Shaping a nanobody against a gene transfer agent family protein

The surface this nanobody covers is mostly helical, a patch of aromatic and small nonpolar side chains with charged residues along its edges. It belongs to a gene transfer agent family protein from Alphaproteobacteria. All structures and binding outcomes here are predicted by computer, not measured.

Target sequence: MSTTHREFFGDAERDFRLTPKLIGELERLTDAGIGALCKRLFAGDFSHKDICETVRLGLIGGGEDPQSAANLVAVYASDAPLARVYPTAVSILEAAWFGVDEETEEAAE

Starting nanobody: QVQLVESGGALVQPGGSLRLSCAASGFTHRILLMRWYRQAPGKEREWVAGMLRRRGYPSYEDSVKGRFTISRDDARNTVYLQMNSLKPEDTAVYYCNVLSDGDYWGQGTQVTVSS

Structure prediction before any mutation:
């Protein structure tokens, strides 16, 4: 079972993964425990920062260097319609929380 | 064609129970979240409950916790809201919501709690 979420983001297929260290960083940046962050994302009560930091840190954990991740978020998330980016953030958190069954992900498409 | 069809809204007395249903069909992208919202007259729409489509993990707004239960039937792509110990404050139009490649909304079903 993998904790990496993979999807087309911006101009390429990208990996997103929240390692334990990155979860800690996300909690610090959003000023919320990971459980509280998940609840408000589920409720739709997220901030712009909640979405963008989840995606940015996910990219770093997926293998992007920090500056490349920041640039990708600046281009494809920060100025994008939130409706397009919100599902990505939820998918990253779901993968971190429960893992990803690769067989199930392929079938869902 | 994406469709969300709610049912189960009714007039009930305080302390009564209702079960709302929402049948989801026509999705071509993975369903991530299945949620219920409600809107009372003159108020903003508010989140009531939600769960992940695959993993479950029910979450609730504080005022309904312990009284309402969200559940799903994977075989039918249907989400339910069991509402117990209903109060006049629960009177609202209840909306089904699905998060997939975007947000999708049902038409709403009226719940009225009145003596």
């Amino acid at each position: 079972m993998s904790t990496t979420h993979r999807e087309f983001f911006g101009d390429a297929e990208r990996d997103f993964r929240l390692t334990p260290k990155l979860i800690g960083e996300l909690e610090r940046l959003t000023d919320a425990g990971i459980g509280a962050l998940c609840k408000r994302l589920f409720a739709g009560d997220f901030s712009h920062k909640d979405i963008c930091e989840t995606v940015r840190l996910g990219l770093i954990g997926g293998g992007e260097d920090p500056q490349s991740a920041a640039n990708l978020v600046a281009v494809y998330a920060s100025d994008a319609p939130l409706a397009r980016v919100y599902p990505t953030a939820v998918s990253i958190l779901e993968a971190a929380w429960f893992g990803v069954d690769e067989e199930t992900e392929e079938a869902a498409e | 064609q994406v469709q969300l069809v709610e049912s189960g809204g009714a007039l009930v007395q305080p302390g009564g129970s209702l079960r709302l249903s929402c049948a989801a069909s026509g999705f071509t992208h993975r369903i991530l979240l299945m949620r219920w919202y409600r809107q009372a007259p003159g108020k903003e729409r508010e989140w009531v409950a939600g769960m992940l489509r695959r993993r479950g993990y029910p979450s609730y707004e504080d005022s309904v916790k312990g009284r309402f239960t969200i559940s799903r039937d994977d075989a039918r792509n249907t989400v339910y809201l069991q509402m117990n110990s209903l109060k006049p404050e629960d009177t609202a139009v209840y909306y089904c919501n699905v998060l997939s490649d975007g947000d999708y909304w049902g038409q709403g079903t009226q719940v009225t709690v009145s003596s």

Numbering runs sequentially along each chain, with no antibody scheme. At the start, the binder's CDR1 lies over target Phe42, Pro87 and Val90 and forms salt bridges to Glu94 and Glu105. CDR2 covers target Phe42, Trp97 and Phe98, CDR3 rests on Tyr86, Pro87 and Val90, and the framework meets Lys39 and Ala43. Each variant is built on, and compared with, the best design so far, called the template.

1. Q: What does L32I/R55H/G102N, one mutation in each CDR, do? A: It is predicted to boost binding. Binder Ile32 keeps target Pro87 and adds Val90. His55 stays against target Phe98 but trades arginine's hydrogen bonds to the Phe98 and Gly99 backbone for one to Glu94, while Asn102 remains peripheral. Binder Arg30 gains a hydrogen bond to target Ser91 and loses its Glu105 salt bridge. A closer fit along the helix may explain the gain, though no single mutation can be credited. All three enter the template.

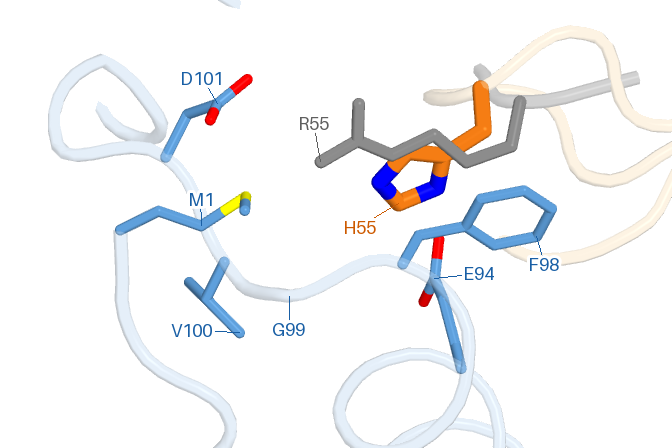
R55H near target Glu94, Phe98 and Gly99, with the old side chain gray, the new one orange and target residues blue. Dashes in these pictures mark polar contacts in a single prediction; the text goes by what most predictions agree on, which may be fewer bonds.

2. Q: How does L99I/S100G/D103E in CDR3 fare? A: Computed binding goes down. Binder Leu99 covers target Tyr86, Pro87 and Val90, whereas Ile99 misses Val90, as does binder Leu33 now. Gly100 still skims target Pro87, and Glu103 has no lasting partner. Poorer coverage of Val90, or a floppier loop, could be responsible. The template stands.

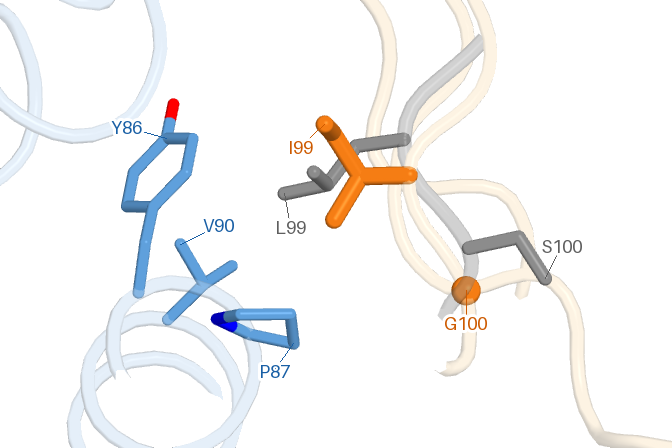
L99I and S100G beside target Tyr86, Pro87 and Val90.

3. Q: What about H55R/Y57F in CDR2? A: The pair is predicted to be deleterious and is dropped. Binder Arg55 bonds to the target's Gly99 backbone and pairs with Asp101, but lacks histidine's hydrogen bond to Glu94. Phe57 adds target Trp97 to Phe42 and Phe98. The new contacts apparently do not repay the loss of the histidine or the tyrosine hydroxyl.

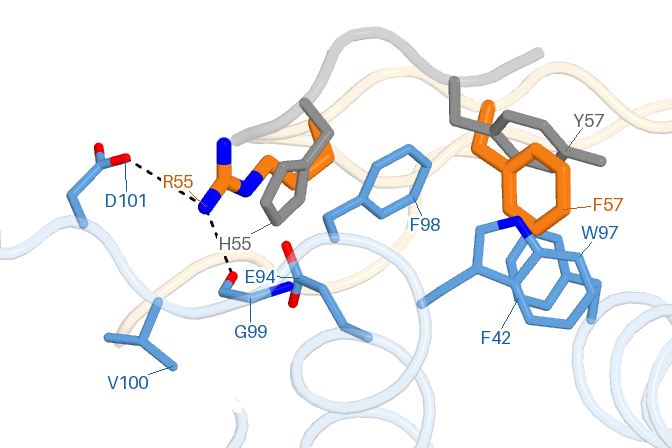
H55R and Y57F with target Phe42, Glu94, Trp97, Phe98 and Asp101.

4. Q: Does Y57W, a larger ring in CDR2, change anything? A: It is predicted to be neutral. Binder Trp57 keeps target Phe42 and Phe98 and extends to Cys38 and Trp97. The site seems to have room for a bigger aromatic without rewarding it, and Tyr57 stays.

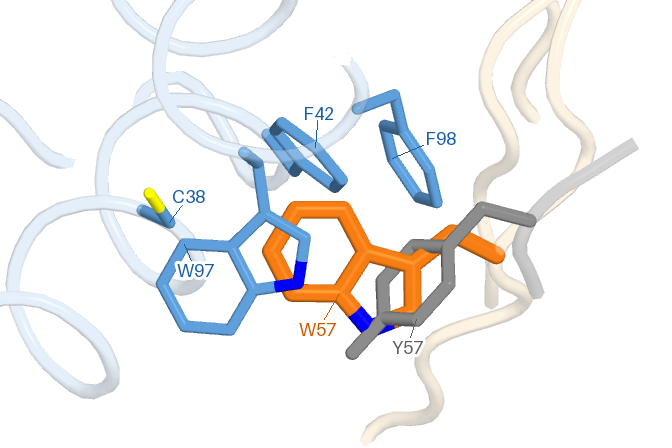
Y57W among target Cys38, Phe42, Trp97 and Phe98.

5. Q: What follows from R30V/L52Y/S100Y, spread over the three CDRs? A: It is expected to reduce affinity sharply. The variant cannot be placed reliably, so its contacts are unknown. In the template, binder Arg30 bonds to target Ser91 and Glu94, Leu52 lies against Phe42, Glu94 and Phe98, and Ser100 grazes Pro87. Valine cannot supply arginine's polar bonds, but the three effects cannot be separated. None is kept.

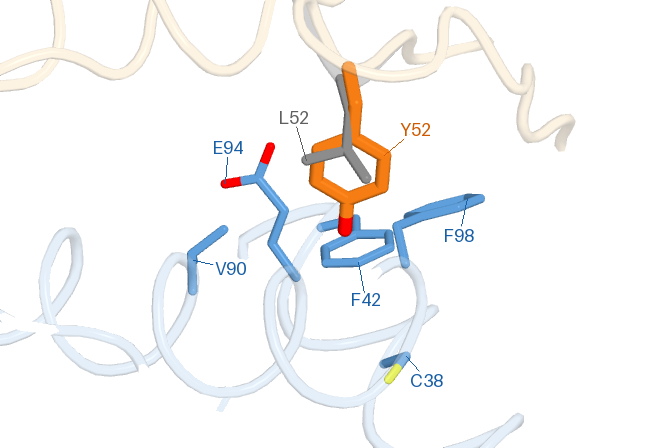
L52Y laid onto the template's pose, with target Phe42, Val90, Glu94 and Phe98.

6. Q: What does S100F do alone in CDR3? A: Computed binding falls steeply, so serine stays. Binder Phe100 only brushes target Pro87, just as serine does. Farther off, binder Tyr57 loses target Phe42 and Arg54 loses Thr104. A bulky ring with little to bury itself against may disturb the loop, but the local contacts do not explain so large a drop.

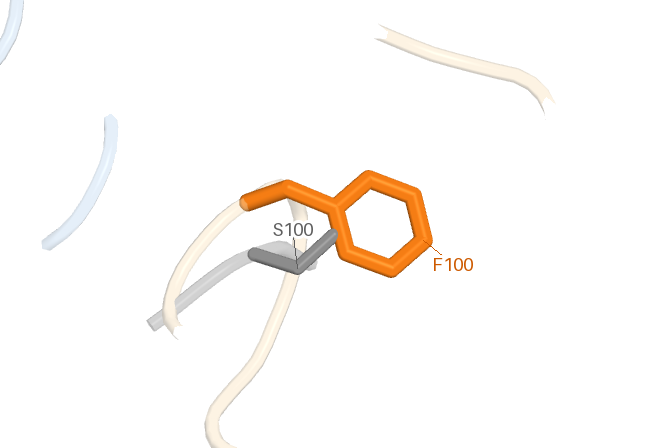
S100F, with no target residue near enough to be drawn.

7. Q: How does H55M/L99I, in CDR2 and CDR3, turn out? A: It is predicted to be very harmful and is set aside. No trustworthy binding mode emerges. Methionine cannot reproduce the hydrogen bond from binder His55 to target Glu94, and Ile99 misses target Val90 in variant 2, so two parts of the interface may suffer together.

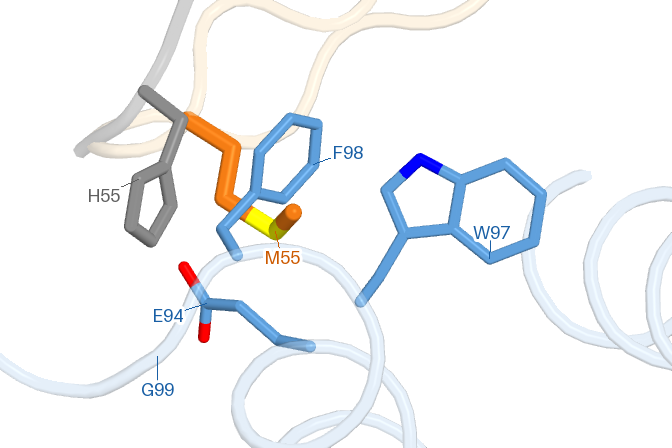
H55M laid onto the template's pose, near target Glu94, Trp97, Phe98 and Gly99.

8. Q: What happens with R30Q/L52R, in CDR1 and CDR2? A: It is predicted to diminish binding greatly, and the template is unchanged. The binder's placement is too uncertain to read contacts from. Gln30 lacks the charge for a salt bridge to target Glu94, while Arg52 brings a charge to where leucine meets target Phe42 and Phe98. Either could be costly.

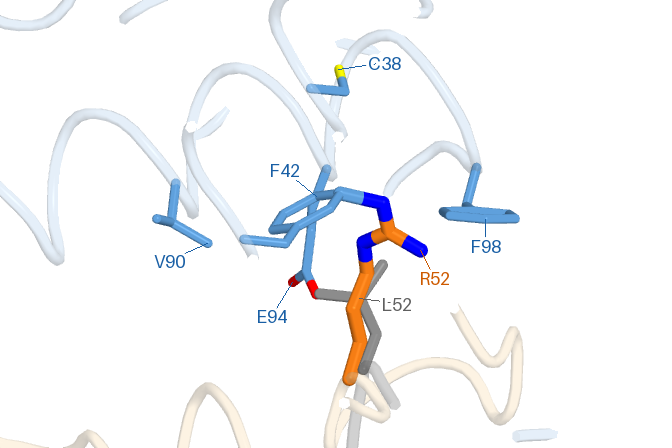
L52R with target Phe42, Val90, Glu94 and Phe98.

9. Q: And L99F/S100K in CDR3? A: Computed binding goes far down, and neither is adopted. The model settles on no dependable arrangement. A rigid ring may fit poorly where binder Leu99 nestles against target Tyr86, Pro87 and Val90. Position 100 is sensitive by itself, however, so the lysine is also a suspect.

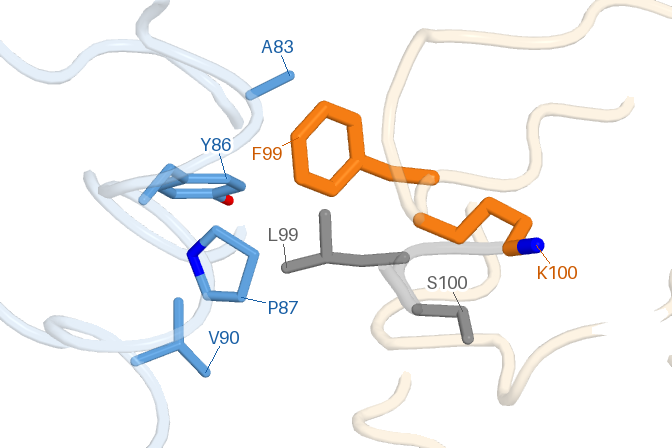
L99F and S100K near target Ala83, Tyr86, Pro87 and Val90.

10. Q: What is the effect of S59D in CDR2? A: It is predicted to be harmless, with no clear gain. Binder Ser59 lightly meets target Phe42, whereas Asp59 forms a salt bridge with Lys39. That lysine already pairs with binder Asp62 in the starting design, which may be why another acid adds little. The template keeps serine.

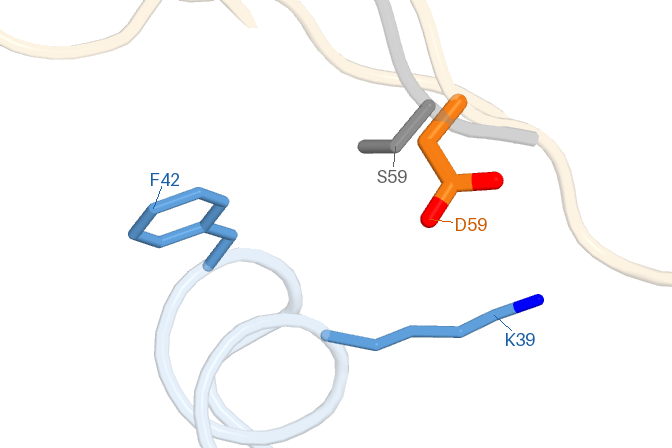
S59D beside target Lys39 and Phe42.

11. Q: Where does L33M/M34S/H55R, in CDR1 and CDR2, lead? A: It is expected to reduce affinity and is not carried forward. Binder Met33 covers target Phe42 and Val90 as leucine does. Position 34 has no stable target contact either way, though it usually supports a nanobody's core. Arg55 retains target Phe98 but lets go of Glu94, echoing the hydrogen bond lost in variant 3 without proving it the cause.

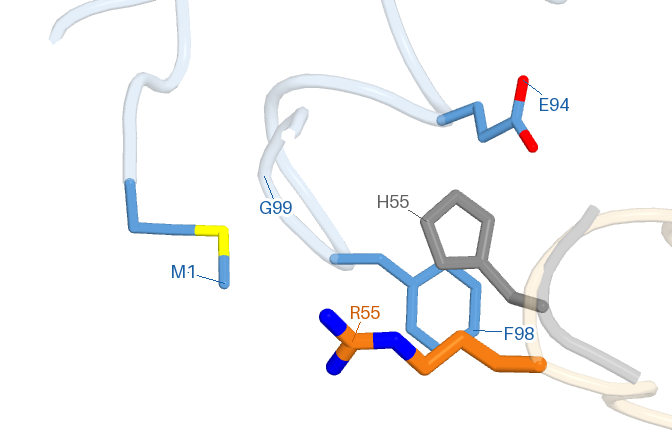
H55R near target Glu94, Phe98 and Gly99.

12. Q: What comes of R30N/S100Y, in CDR1 and CDR3? A: The combination is predicted to be harmful, so the template holds. Binder Asn30, shorter and uncharged, gives up arginine's bonds to target Ser91 and Glu94. Tyr100 offers only the same glancing contact with Pro87 as serine. The lost bonds and the added bulk are both plausible causes.

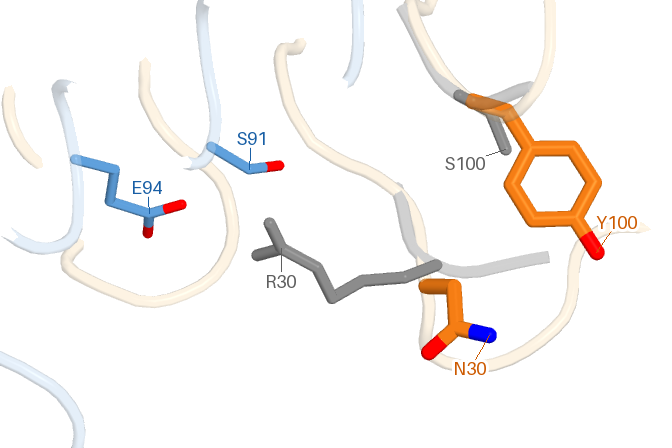
R30N and S100Y, with target Ser91 and Glu94.

13. Q: How does D103V in CDR3 compare? A: It is expected to enhance affinity. Binder Asp103 hardly reaches target Tyr86, while Val103 settles against it. A nonpolar side chain probably suits this aromatic neighbor better than a carboxylate, which is costly to strip of water. The gain comes even though binder Arg54 loses target Thr104, and Val103 joins the template.

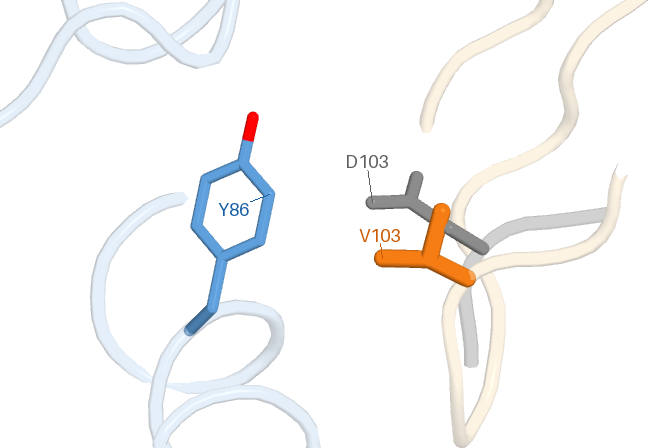
D103V beside target Tyr86.

14. Q: What does L52Y/R53V do in CDR2? A: Computed binding goes up, and both mutations enter the template. Binder Tyr52 meets the same target residues as leucine, Phe42, Glu94 and Phe98, and position 53 still has no steady partner. Binder Arg35, Trp47 and Ser59 now close around target Phe42, although Arg30 loses Ser91 and Ile32 loses Val90. Better burial of Phe42 may be the benefit. Evidently Tyr52, also present in variant 5, can work in different company.

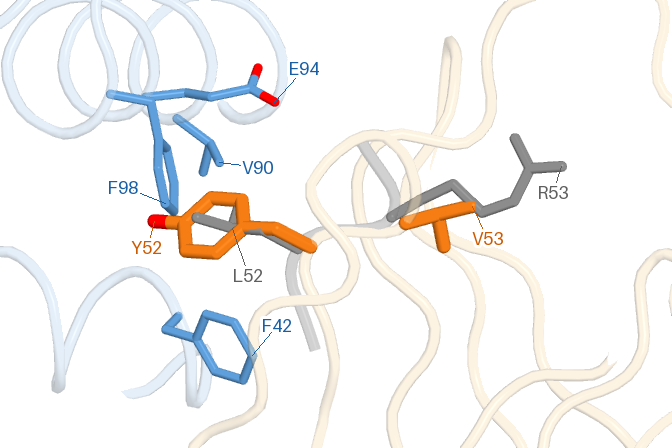
L52Y and R53V with target Phe42, Val90, Glu94 and Phe98.

15. Q: What about G50D/Y52N in the same loop? A: It is predicted to be strongly deleterious and is discarded. Binder Asn52 hydrogen bonds to target Glu94 and keeps Phe98 but leaves Phe42, as do the side chains of binder Arg35 and Trp47. Asp50 replaces a tiny glycine with a charge at the fringe of target Phe42 and Ala43. These polar groups probably make poor cover for a hydrophobic spot.

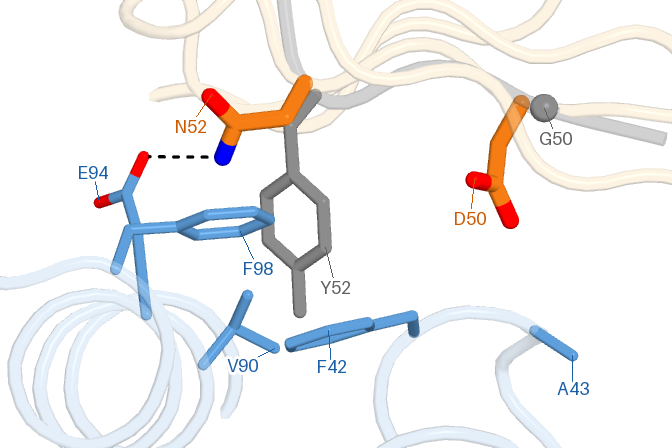
Y52N and G50D near target Phe42, Ala43, Glu94 and Phe98.

16. Q: How does R54N in CDR2 fare? A: It is predicted to diminish binding. Binder Arg54 lies against target Glu105, whereas Asn54 merely grazes Glu94 and Thr104. Binder Arg30 regains its bond to target Ser91, but Arg35 loses its packing with Tyr86. Arginine's reach and positive charge may suit this acidic edge, and it stays.

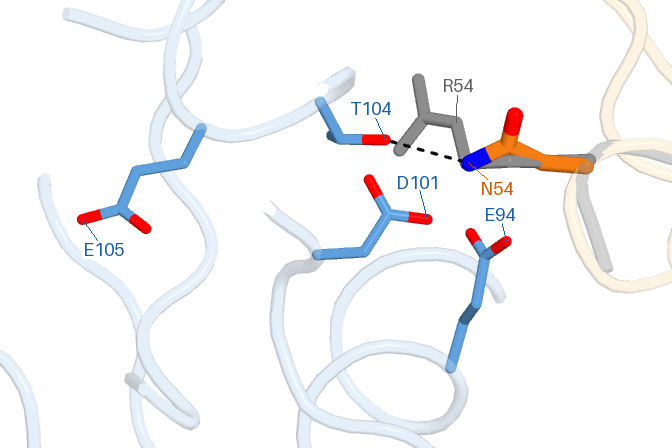
R54N with target Glu94, Asp101, Thr104 and Glu105.

17. Q: What does D101P bring to CDR3? A: Computed binding drops heavily, and aspartate is retained. Binder Asp101 sits loosely by target Ala83, Arg84 and Pro87, while Pro101 presses on Pro87. Despite new CDR2 contacts with target Val90 and Trp97, binder Ile32 loses Pro87, and Arg35 and Val103 no longer rest against Tyr86. Proline may lock the loop in a shape that displaces its neighbors.

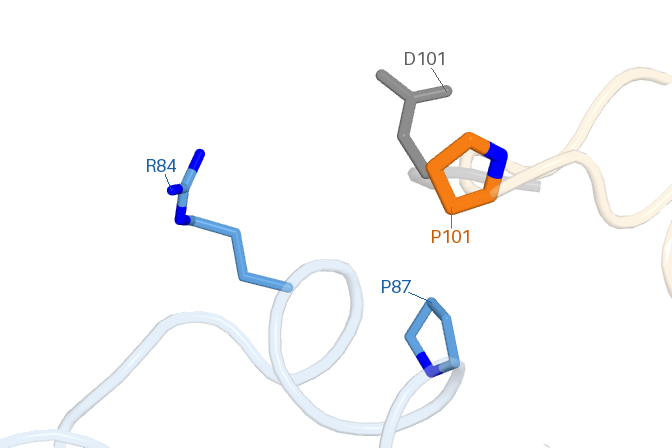
D101P beside target Arg84 and Pro87.

18. Q: What if Y52L/N102G restores starting residues in CDR2 and CDR3? A: This is expected to reduce affinity. Binder Leu52 keeps tyrosine's partners, but Arg35 and Trp47 lose their packing with target Phe42, and Leu33 loses Val90. Gly102 skims only target Pro87, where asparagine also skims Ala83 and Arg84. This fits the idea that Tyr52 helps enclose Phe42, though position 102 may contribute. The template remains.

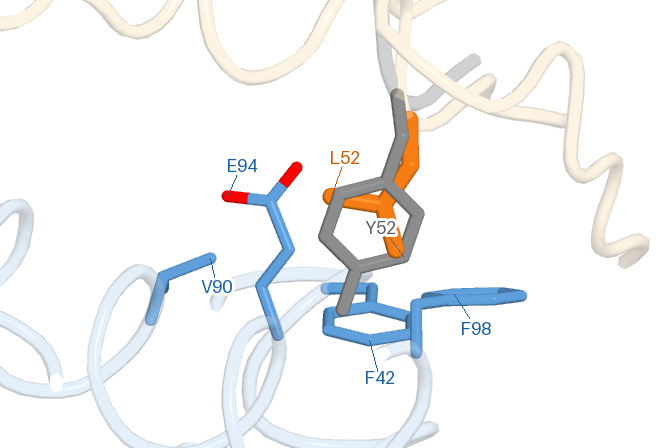
Y52L among target Phe42, Val90, Glu94 and Phe98.

The best design overall is variant 14, carrying L32I/L52Y/R53V/R55H/G102N/D103V. Its predicted binding is far better than the starting nanobody's, and its interface is modelled with confidence.

Final sequence: QVQLVESGGALVQPGGSLRLSCAASGFTHRIILMRWYRQAPGKEREWVAGMYVRHGYPSYEDSVKGRFTISRDDARNTVYLQMNSLKPEDTAVYYCNVLSDNVYWGQGTQVTVSS

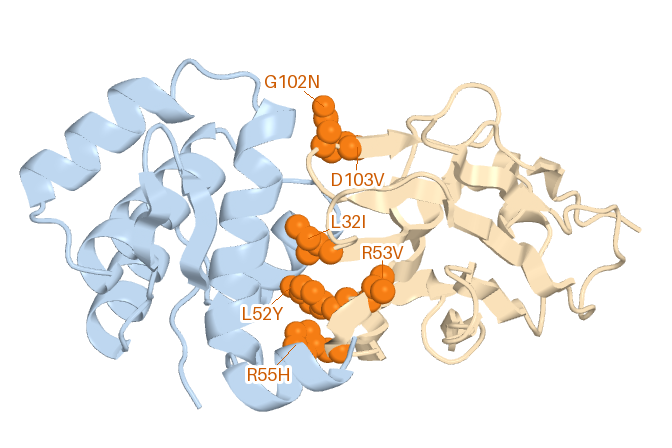
The whole final complex, with the target pale blue, the binder pale orange and side chains that differ from the start as orange spheres.

For this target, the predictions favor nonpolar cover with well-placed polar bonds. Binder Leu33, Arg35, Trp47, Tyr52 and Ser59 surround target Phe42, while rings at binder positions 52, 55 and 57 cover Phe98. Aliphatic Ile32, Leu99 and Val103 suit the target's Tyr86, Pro87 and Val90, with D103V the only gain traced to a single mutation.

On the target's acidic side, the models prefer binder Arg30 for a salt bridge and His55 for a hydrogen bond to Glu94, with Arg54 beside Glu105. Binder Arg35 and Tyr37 bond to the target backbone at Phe42 and Ala43, and Tyr60 and Asp62 hold target Lys39, though no variant tests these four.

The predictions argue against aspartate at binder position 50 together with asparagine at 52, phenylalanine at 100 and proline at 101. Every variant that replaces Arg30, His55, Leu99 or Ser100 also loses computed binding, mostly alongside other mutations. Extra contacts alone earn little, as Trp57 and Asp59 show, so a mutation is best judged by its effect on the whole interface.